The target was a methyl-accepting chemotaxis protein from Peribacillus, possibly a single domain of it.

Target sequence: MAAISQETSSATQLMANKVGEIHDFTQKGSEIAIHAEGKSNEGVKLLQGLEKRLVKTQEQMTIISKDMEQLSNTSKEIERIVTIITSIAEQTNLLALNAAIEAARAGENGKGFAVVAGEVRKLSERLICILINNSIEYL

Starting minibinder, 69 residues: MNEEFEELAEEAERIARMLEEVEEEEEEDDDDDDDGGESIRRIASILPLAVPVLLLAVSLAAFPFSHHS

Co-folded model of the target and the binder:
């Protein structure tokens, strides 16, 4: 009887110690869970802030896209103007050729005009060359 | 690019001065010339218009090409 009572008391004390260890483990687990919840809440707040910034960025991208469309339209207008200027330079080149022919027919009286006509041709040809090269560059 | 158009504008102005000098010389010398007079009259119709038009074309081309900004 006495030996059995001693064994029961020792077993009860071991169980009490085990219950204490389980309690401590459960408390540490609860603290970890609370900390994890806190980290999760901070993550949600960061994601909400990021979402707001992405919406603002998307609005800015829409404005930029509209500005790019306006720039594209302006670039098309510039290309049309360059085409017109090239046509004028080509017509001026032909007019200068005609002036050079008439200067030759005028003989000595046309020599000064022949030089000017030659210079006008050279200038118009150089202008055409520059415009064509730059048009390719912009495309 | 602006340097190329500035050079063209300077050349156009130089050509305009050359034309003025030639027109002044032609006015002094040319009184009685039938075939040469008609040819010179045609040139006098063409070149005084061609040079200002070309200068205007150079000036217009310079504005659209303010770039690499």
């Amino acid at each position: 009887m006495a030996a059995i009572s001693q064994e029961t008391s020792s077993a009860t004390q071991l169980m009490a110690n085990k219950v204490g260890e389980i309690h401590d483990f459960t408390q540490k687990g609860s603290e970890i869970a609370i900390h994890a919840e806190g980290k999760s809440n901070e993550g949600v707040k960061l994601l909400q802030g990021l979402e707001k910034r992405l919406v603002k960025t998307q609005e800015q991208m829409t404005i930029i896209s509209k500005d790019m469309e306006q720039l594209s339209n302006t670039s098309k207008e510039i290309e049309r103007i360059v085409t017109i200027i090239t046509s004028i330079a080509e017509q001026t080149n032909l007019l200068a050729l005609n002036a050079a022919i008439e200067a030759a027919r005028a003989g000595e009286n046309g020599k000064g005009f022949a030089v000017v006509a030659g210079e006008v041709r050279k200038l118009s040809e150089r202008l055409i060359c520059i415009l064509i090269n730059n048009s390719i560059e912009y495309l | 690019m602006n340097e190329e158009f500035e050079e063209l504008a300077e050349e156009a102005e130089r050509i305009a001065r050359m034309l003025e000098e030639v027109e002044e010389e032609e006015e002094e010398d040319d009184d009685d010339d039938d075939d040469g007079g008609e040819s010179i009259r045609r040139i006098a119709s063409i070149l005084p218009l061609a040079v200002p038009v070309l200068l205007l074309a150079v000036s217009l081309a310079a504005f659209p090409f303010s770039h690499h900004s």

The binder laid two helices against a helical face of the target. Helix 1 ran along target F113 to I130, using L8, I15 and L19. Helix 2 set I40, I43 and L47 around target F113, and L54 against target T92, L123 and S124. Every structure and binding outcome here was computed, not measured. Each mutant was built on and compared with the reference, the best design up to that point.

## Mutant 1: A50→K

A50→K gave a predicted loss in binding. In helix 2, A50 had only grazed target T92, and the mutant could not be placed reliably. A long, charged side chain may have been hard to accommodate there.

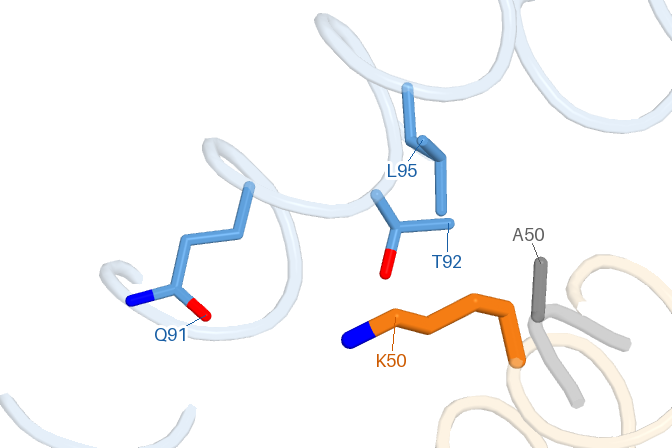
A50→K near target Q91, T92 and L95, with the old side chain gray, the new one orange and target residues blue. Only one of the repeated predictions is pictured each time, with dashes for its possible hydrogen bonds; the text counts only contacts that most of the models share.

## Mutant 2: I43→F

With I43→F, predicted binding was reduced. I43 had packed against target E102, A103 and F113. The mutant had no dependable pose, perhaps because the rigid ring needed too much room.

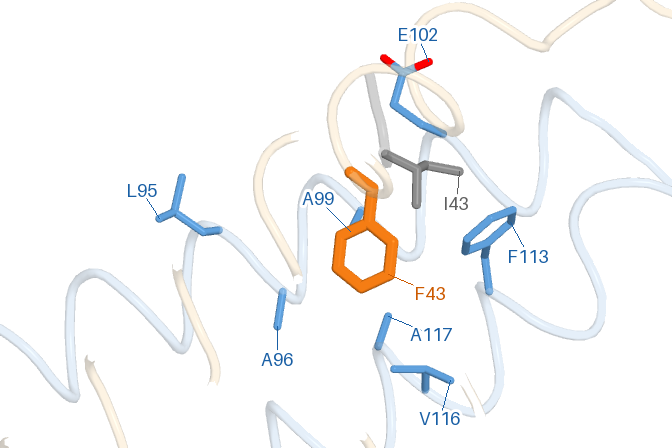
I43→F, laid onto the reference pose, near target A99, E102 and F113.

## Mutant 3: L8→N

L8→N was expected to be a much weaker binder. L8 had rested on target L123, R126, L127 and I130, and no convincing complex emerged without it. Short, polar asparagine probably could not cover this largely hydrophobic patch.

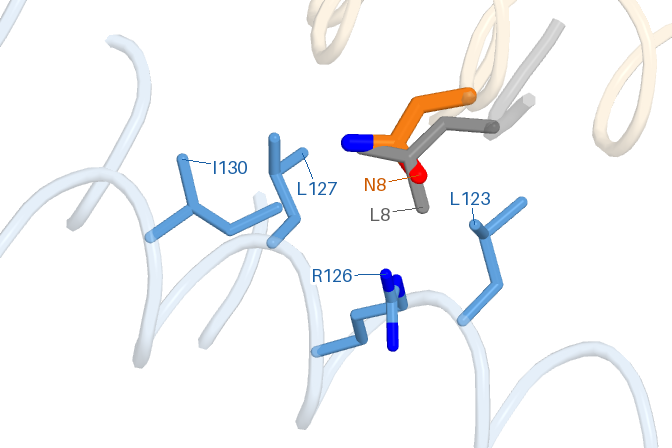
L8→N beside target L123, R126, L127 and I130.

## Mutant 4: I15→P, V51→M

Together, I15→P and V51→M caused a large predicted loss. I15 had packed on target E119, V120 and L123, while V51 had just reached V120. The mutant's placement was uncertain. Proline may have disrupted helix 1, though methionine's part was not isolated.

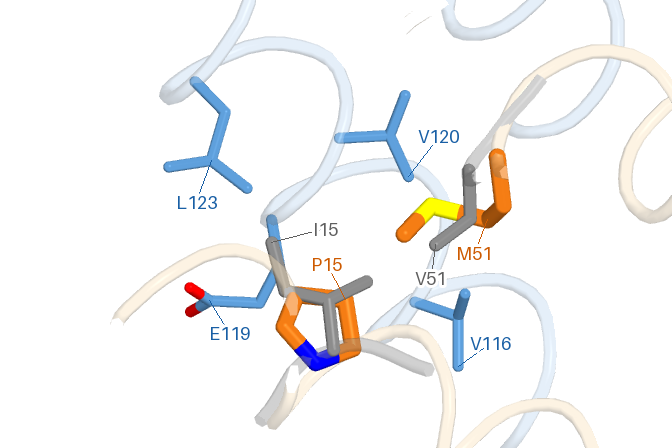
I15→P and V51→M near target V116, E119, V120 and L123.

## Mutant 5: I40→Q, A50→H

Predicted binding fell sharply with I40→Q and A50→H. No reliable pose was found. Glutamine replaced a nonpolar side chain that had met target A106, N109 and F113, and histidine, like lysine earlier, added polar bulk near target T92. Either could have been responsible.

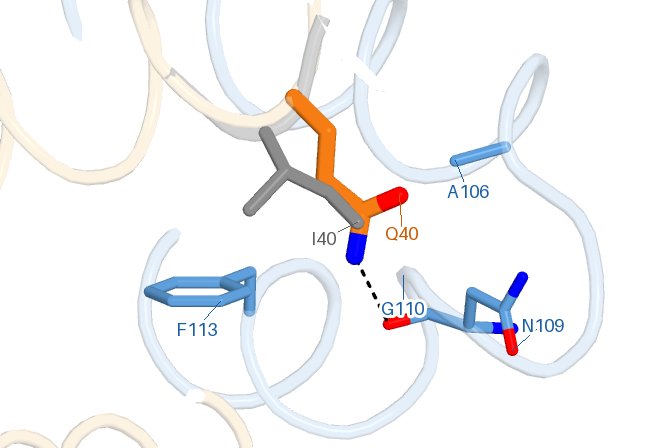
I40→Q beside target A106, N109 and F113.

## Mutant 6: V53→Q

V53→Q brought a predicted gain and became the reference. Valine in this helix 2 position had scarcely reached target I88 and T92. Glutamine packed on I88 and hydrogen-bonded to its backbone and to Q91 and T92, suggesting that its length and amide suited this polar spot. Binder I46 and A50 also gained packing, while F5 lost target L131.

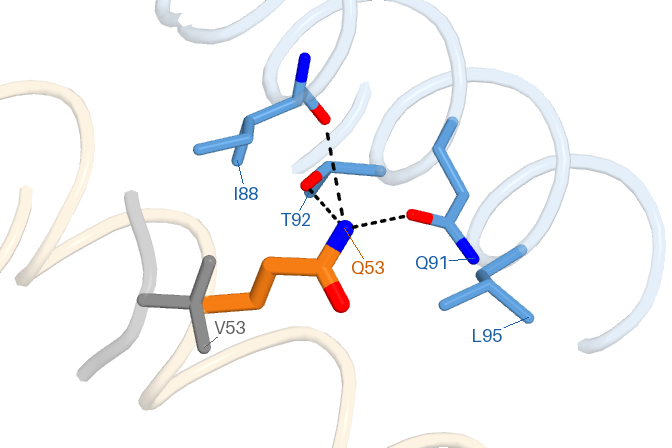
V53→Q among target I88, Q91, T92 and L95.

## Mutant 7: L47→M, F65→E

The mutant with L47→M and F65→E was expected to be a weaker binder. Methionine kept leucine's contacts with target A99 and V116 but lost F113 and A117. Glutamate made no lasting contact where phenylalanine had met target V82. Both substitutions gave up hydrophobic packing, so either may have mattered.

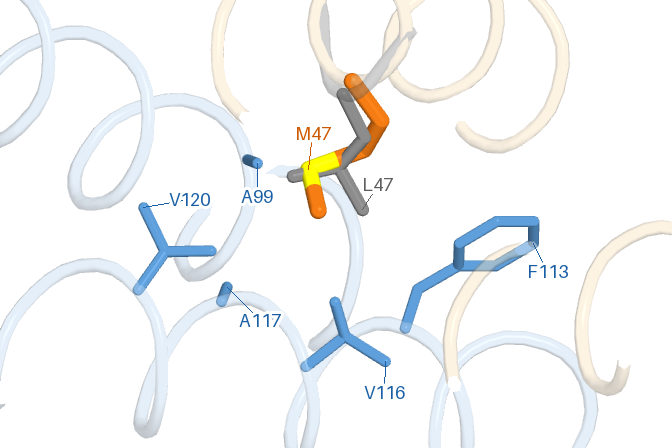
L47→M near target A99, F113, V116 and A117.

## Mutant 8: V58→I, P64→L

V58→I with P64→L improved predicted binding, and both were carried forward. V58 had only brushed target L127, whereas isoleucine packed on L123 and L127. Leucine covered target I78 and I81, where proline had just grazed I81. Larger nonpolar side chains plausibly filled gaps along late helix 2, although their shares were unknown. Binder E7 lost its salt bridge to target R126.

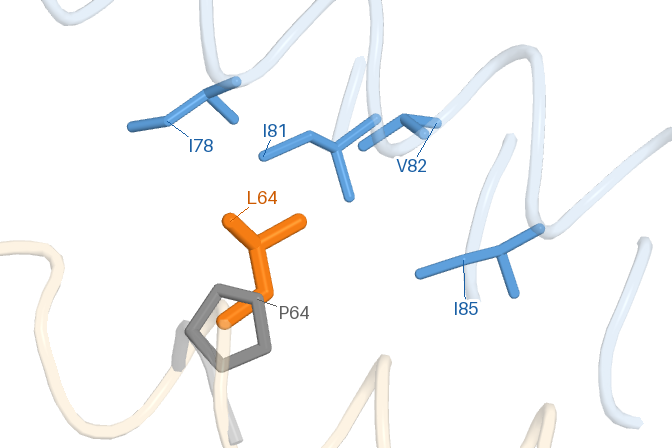
P64→L beside target I78, I81, V82 and I85.

## Mutant 9: E11→D, L54→F

A large predicted loss followed E11→D and L54→F. Aspartate escaped the like charge of target E119 and formed a salt bridge with R126. Phenylalanine kept target T92, L123 and S124 but traded V120 for L127. Binder I15, I40 and I46 each lost packing, so the ring may have wedged the helices away, though it was not tested alone.

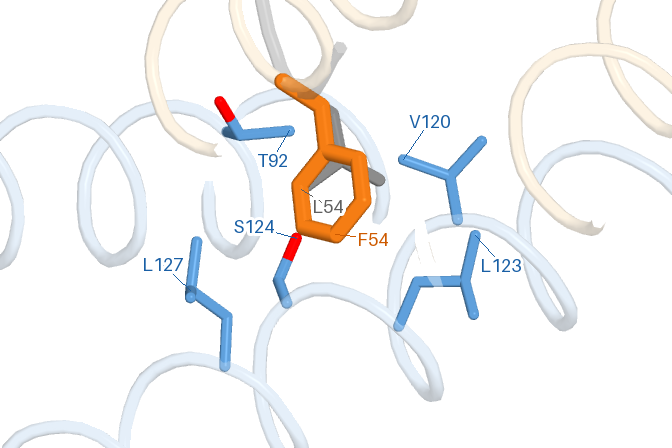
L54→F among target T92, V120, L123, S124 and L127.

## Mutant 10: F65→W

F65→W left predicted binding essentially unchanged, and the reference stayed. By then F65 lay on target L131, N134 and Y138. Tryptophan exchanged Y138 for V82, and binder E7 regained its salt bridge. Either aromatic ring seemed adequate here.

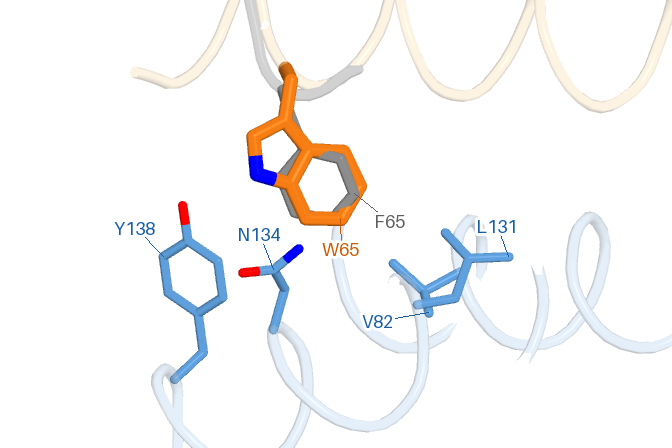
F65→W near target V82, L131, N134 and Y138.

## Mutant 11: R42→Q, L47→K

R42→Q plus L47→K greatly reduced predicted binding. The mutant could not be positioned with confidence. Glutamine removed the charge behind a salt bridge to target E102, and lysine put a charge where leucine had met target A99, F113, V116 and A117. Both were plausible costs.

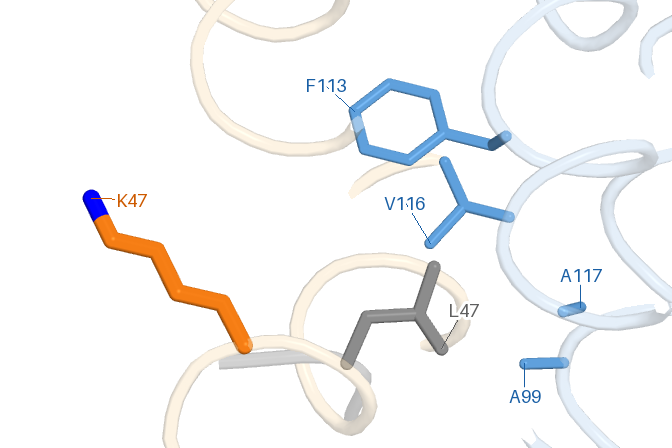
L47→K beside target A99, F113, V116 and A117.

## Mutant 12: A12→M, I43→L

A12→M and I43→L produced a predicted loss. Methionine packed on target L123, which alanine had hardly reached, and leucine added target A99 to isoleucine's contacts. However, binder I15 and L54 both lost target V120, and I46 lost A99. The new side chains may have displaced their neighbors.

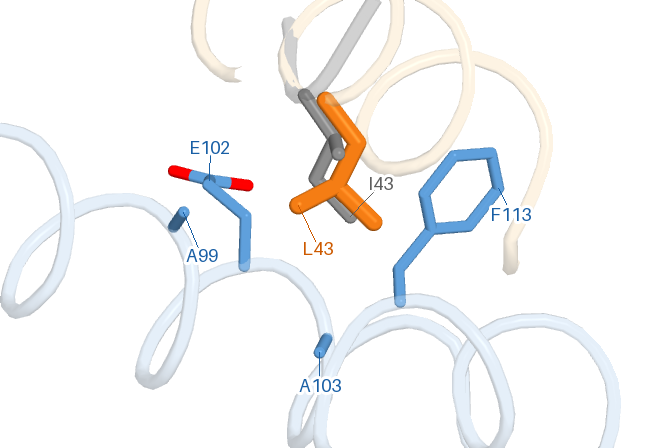
I43→L among target A99, E102, A103 and F113.

## Mutant 13: I15→D, S39→N, L54→T

Combining I15→D, S39→N and L54→T gave what was expected to be a far weaker binder. Aspartate lost target V120 and L123 and sat near the like charge of E119. Asparagine lacked serine's hydrogen bond to target E102, and threonine retained only target L123. Lost hydrophobic cover probably contributed, but the three effects could not be separated.

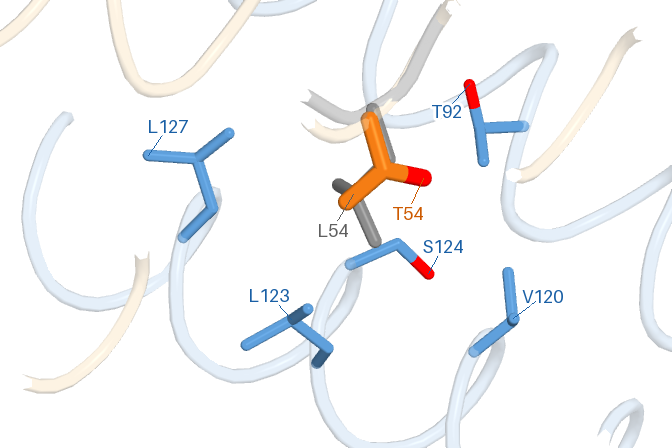
L54→T near target T92, V120, L123 and S124.

## Mutant 14: A12→L, L54→Q

Predicted binding was reduced by A12→L with L54→Q. The new leucine packed on target L123. Glutamine hydrogen-bonded to target S124 but gave up V120 and L123, and binder I15 also lost L123. The hydrogen bond apparently did not repay the lost packing, although crowding at position 12 was also possible.

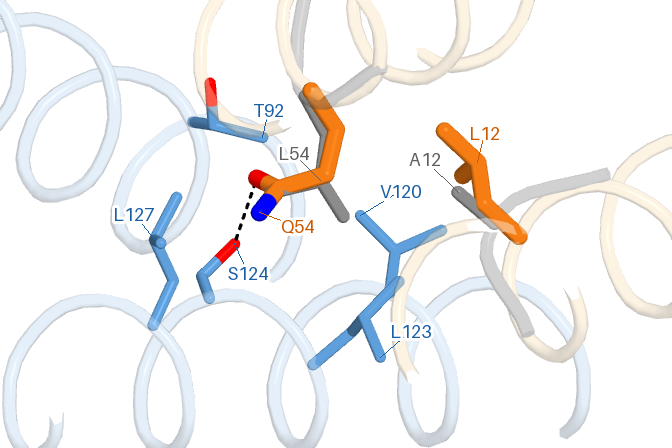
L54→Q and A12→L around target T92, V120, L123 and S124.

## Mutant 15: I43→A, A44→L, P48→S

I43→A, A44→L and P48→S yielded a predicted gain, making this the new reference. Alanine kept target E102 and F113 while releasing A103. Leucine reached F113 from a position that had made no steady contact. Neither residue at 48 engaged the target, but removing proline may have regularized helix 2, where L49 now met target L95. Moving bulk from 43 to 44 may also have helped; no substitution could be credited alone.

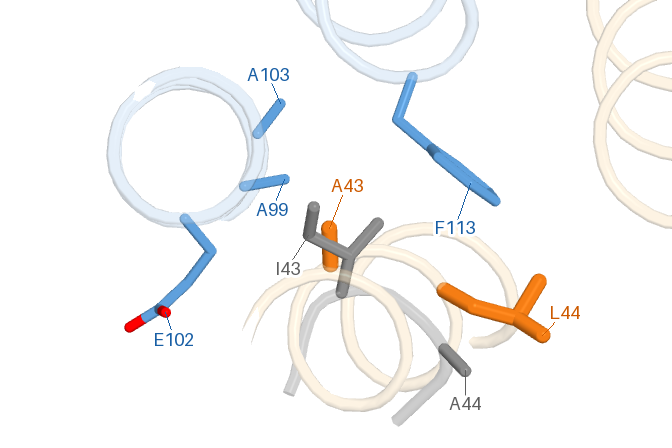
I43→A and A44→L near target A99, E102, A103 and F113.

## Mutant 16: S59→L

S59→L made no real difference to predicted binding and was not kept. Neither side chain held a target contact from this helix 2 position, which likely explained the result. Binder I58 regained target L127, while Q53 lost its hydrogen bond to the target backbone.

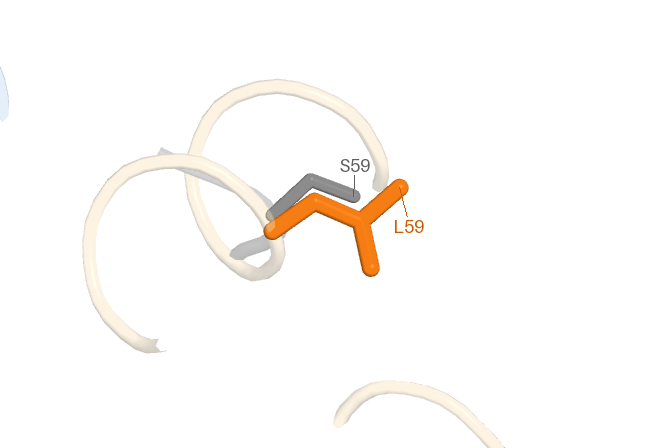
S59→L, with no target residue close enough to be drawn.

## Mutant 17: E26→A

Predicted binding was about the same with E26→A, so the reference stood. In helix 1, E26 no longer had a consistent partner. Alanine touched target F113, while binder F65 lost target Y138, an exchange with no evident net benefit.

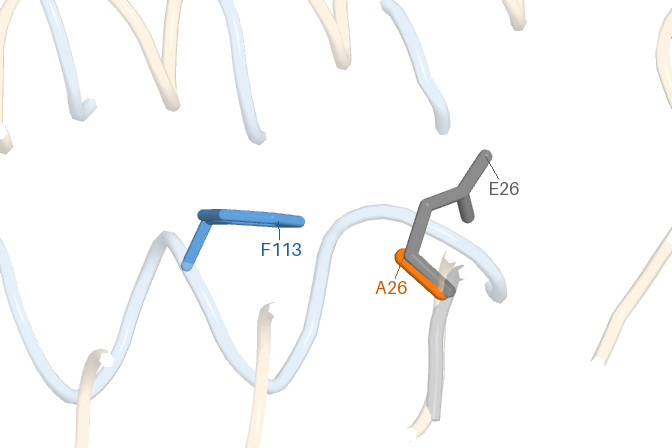
E26→A beside target F113.

## The overall best design

Mutant 15 was the best design, carrying I43→A, A44→L, P48→S, V53→Q, V58→I and P64→L. Its interface was confidently modelled, and it was expected to be a much stronger binder than the starting design.

Final sequence: MNEEFEELAEEAERIARMLEEVEEEEEEDDDDDDDGGESIRRALSILSLAVPQLLLAISLAAFLFSHHS

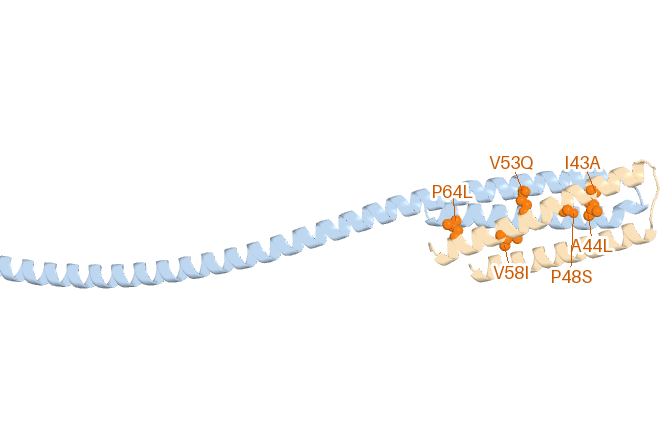
The final complex, with the target pale blue, the binder pale orange and side chains that differ from the start as orange spheres.

## What the predictions favored

The predictions favored continuous hydrophobic cover of the target's F113 to I130 face, supplied by binder L8, I15, I40, L47 and L54. The evidence was most direct for L8, since the others were only changed in combinations. Every mutant that replaced L54, whether with an aromatic or a polar residue, had reduced predicted binding.

Near target F113, the favored arrangement had alanine at binder 43 and leucine at 44, with serine replacing proline at 48. Further along, it had I58 on target L123, L64 on target I78 and I81, and an aromatic ring at 65. Polar side chains fitted where they had partners: Q53 at target Q91, T92 and the I88 backbone, and S39 and R42 at target E102.

The predictions argued against polar or charged residues at the hydrophobic anchors, proline within helix 1, phenylalanine at 43 and polar bulk at 50. Enlarging 12, tried only in pairs, also accompanied predicted losses. The substitutions at 26 and 59 offered no expected advantage.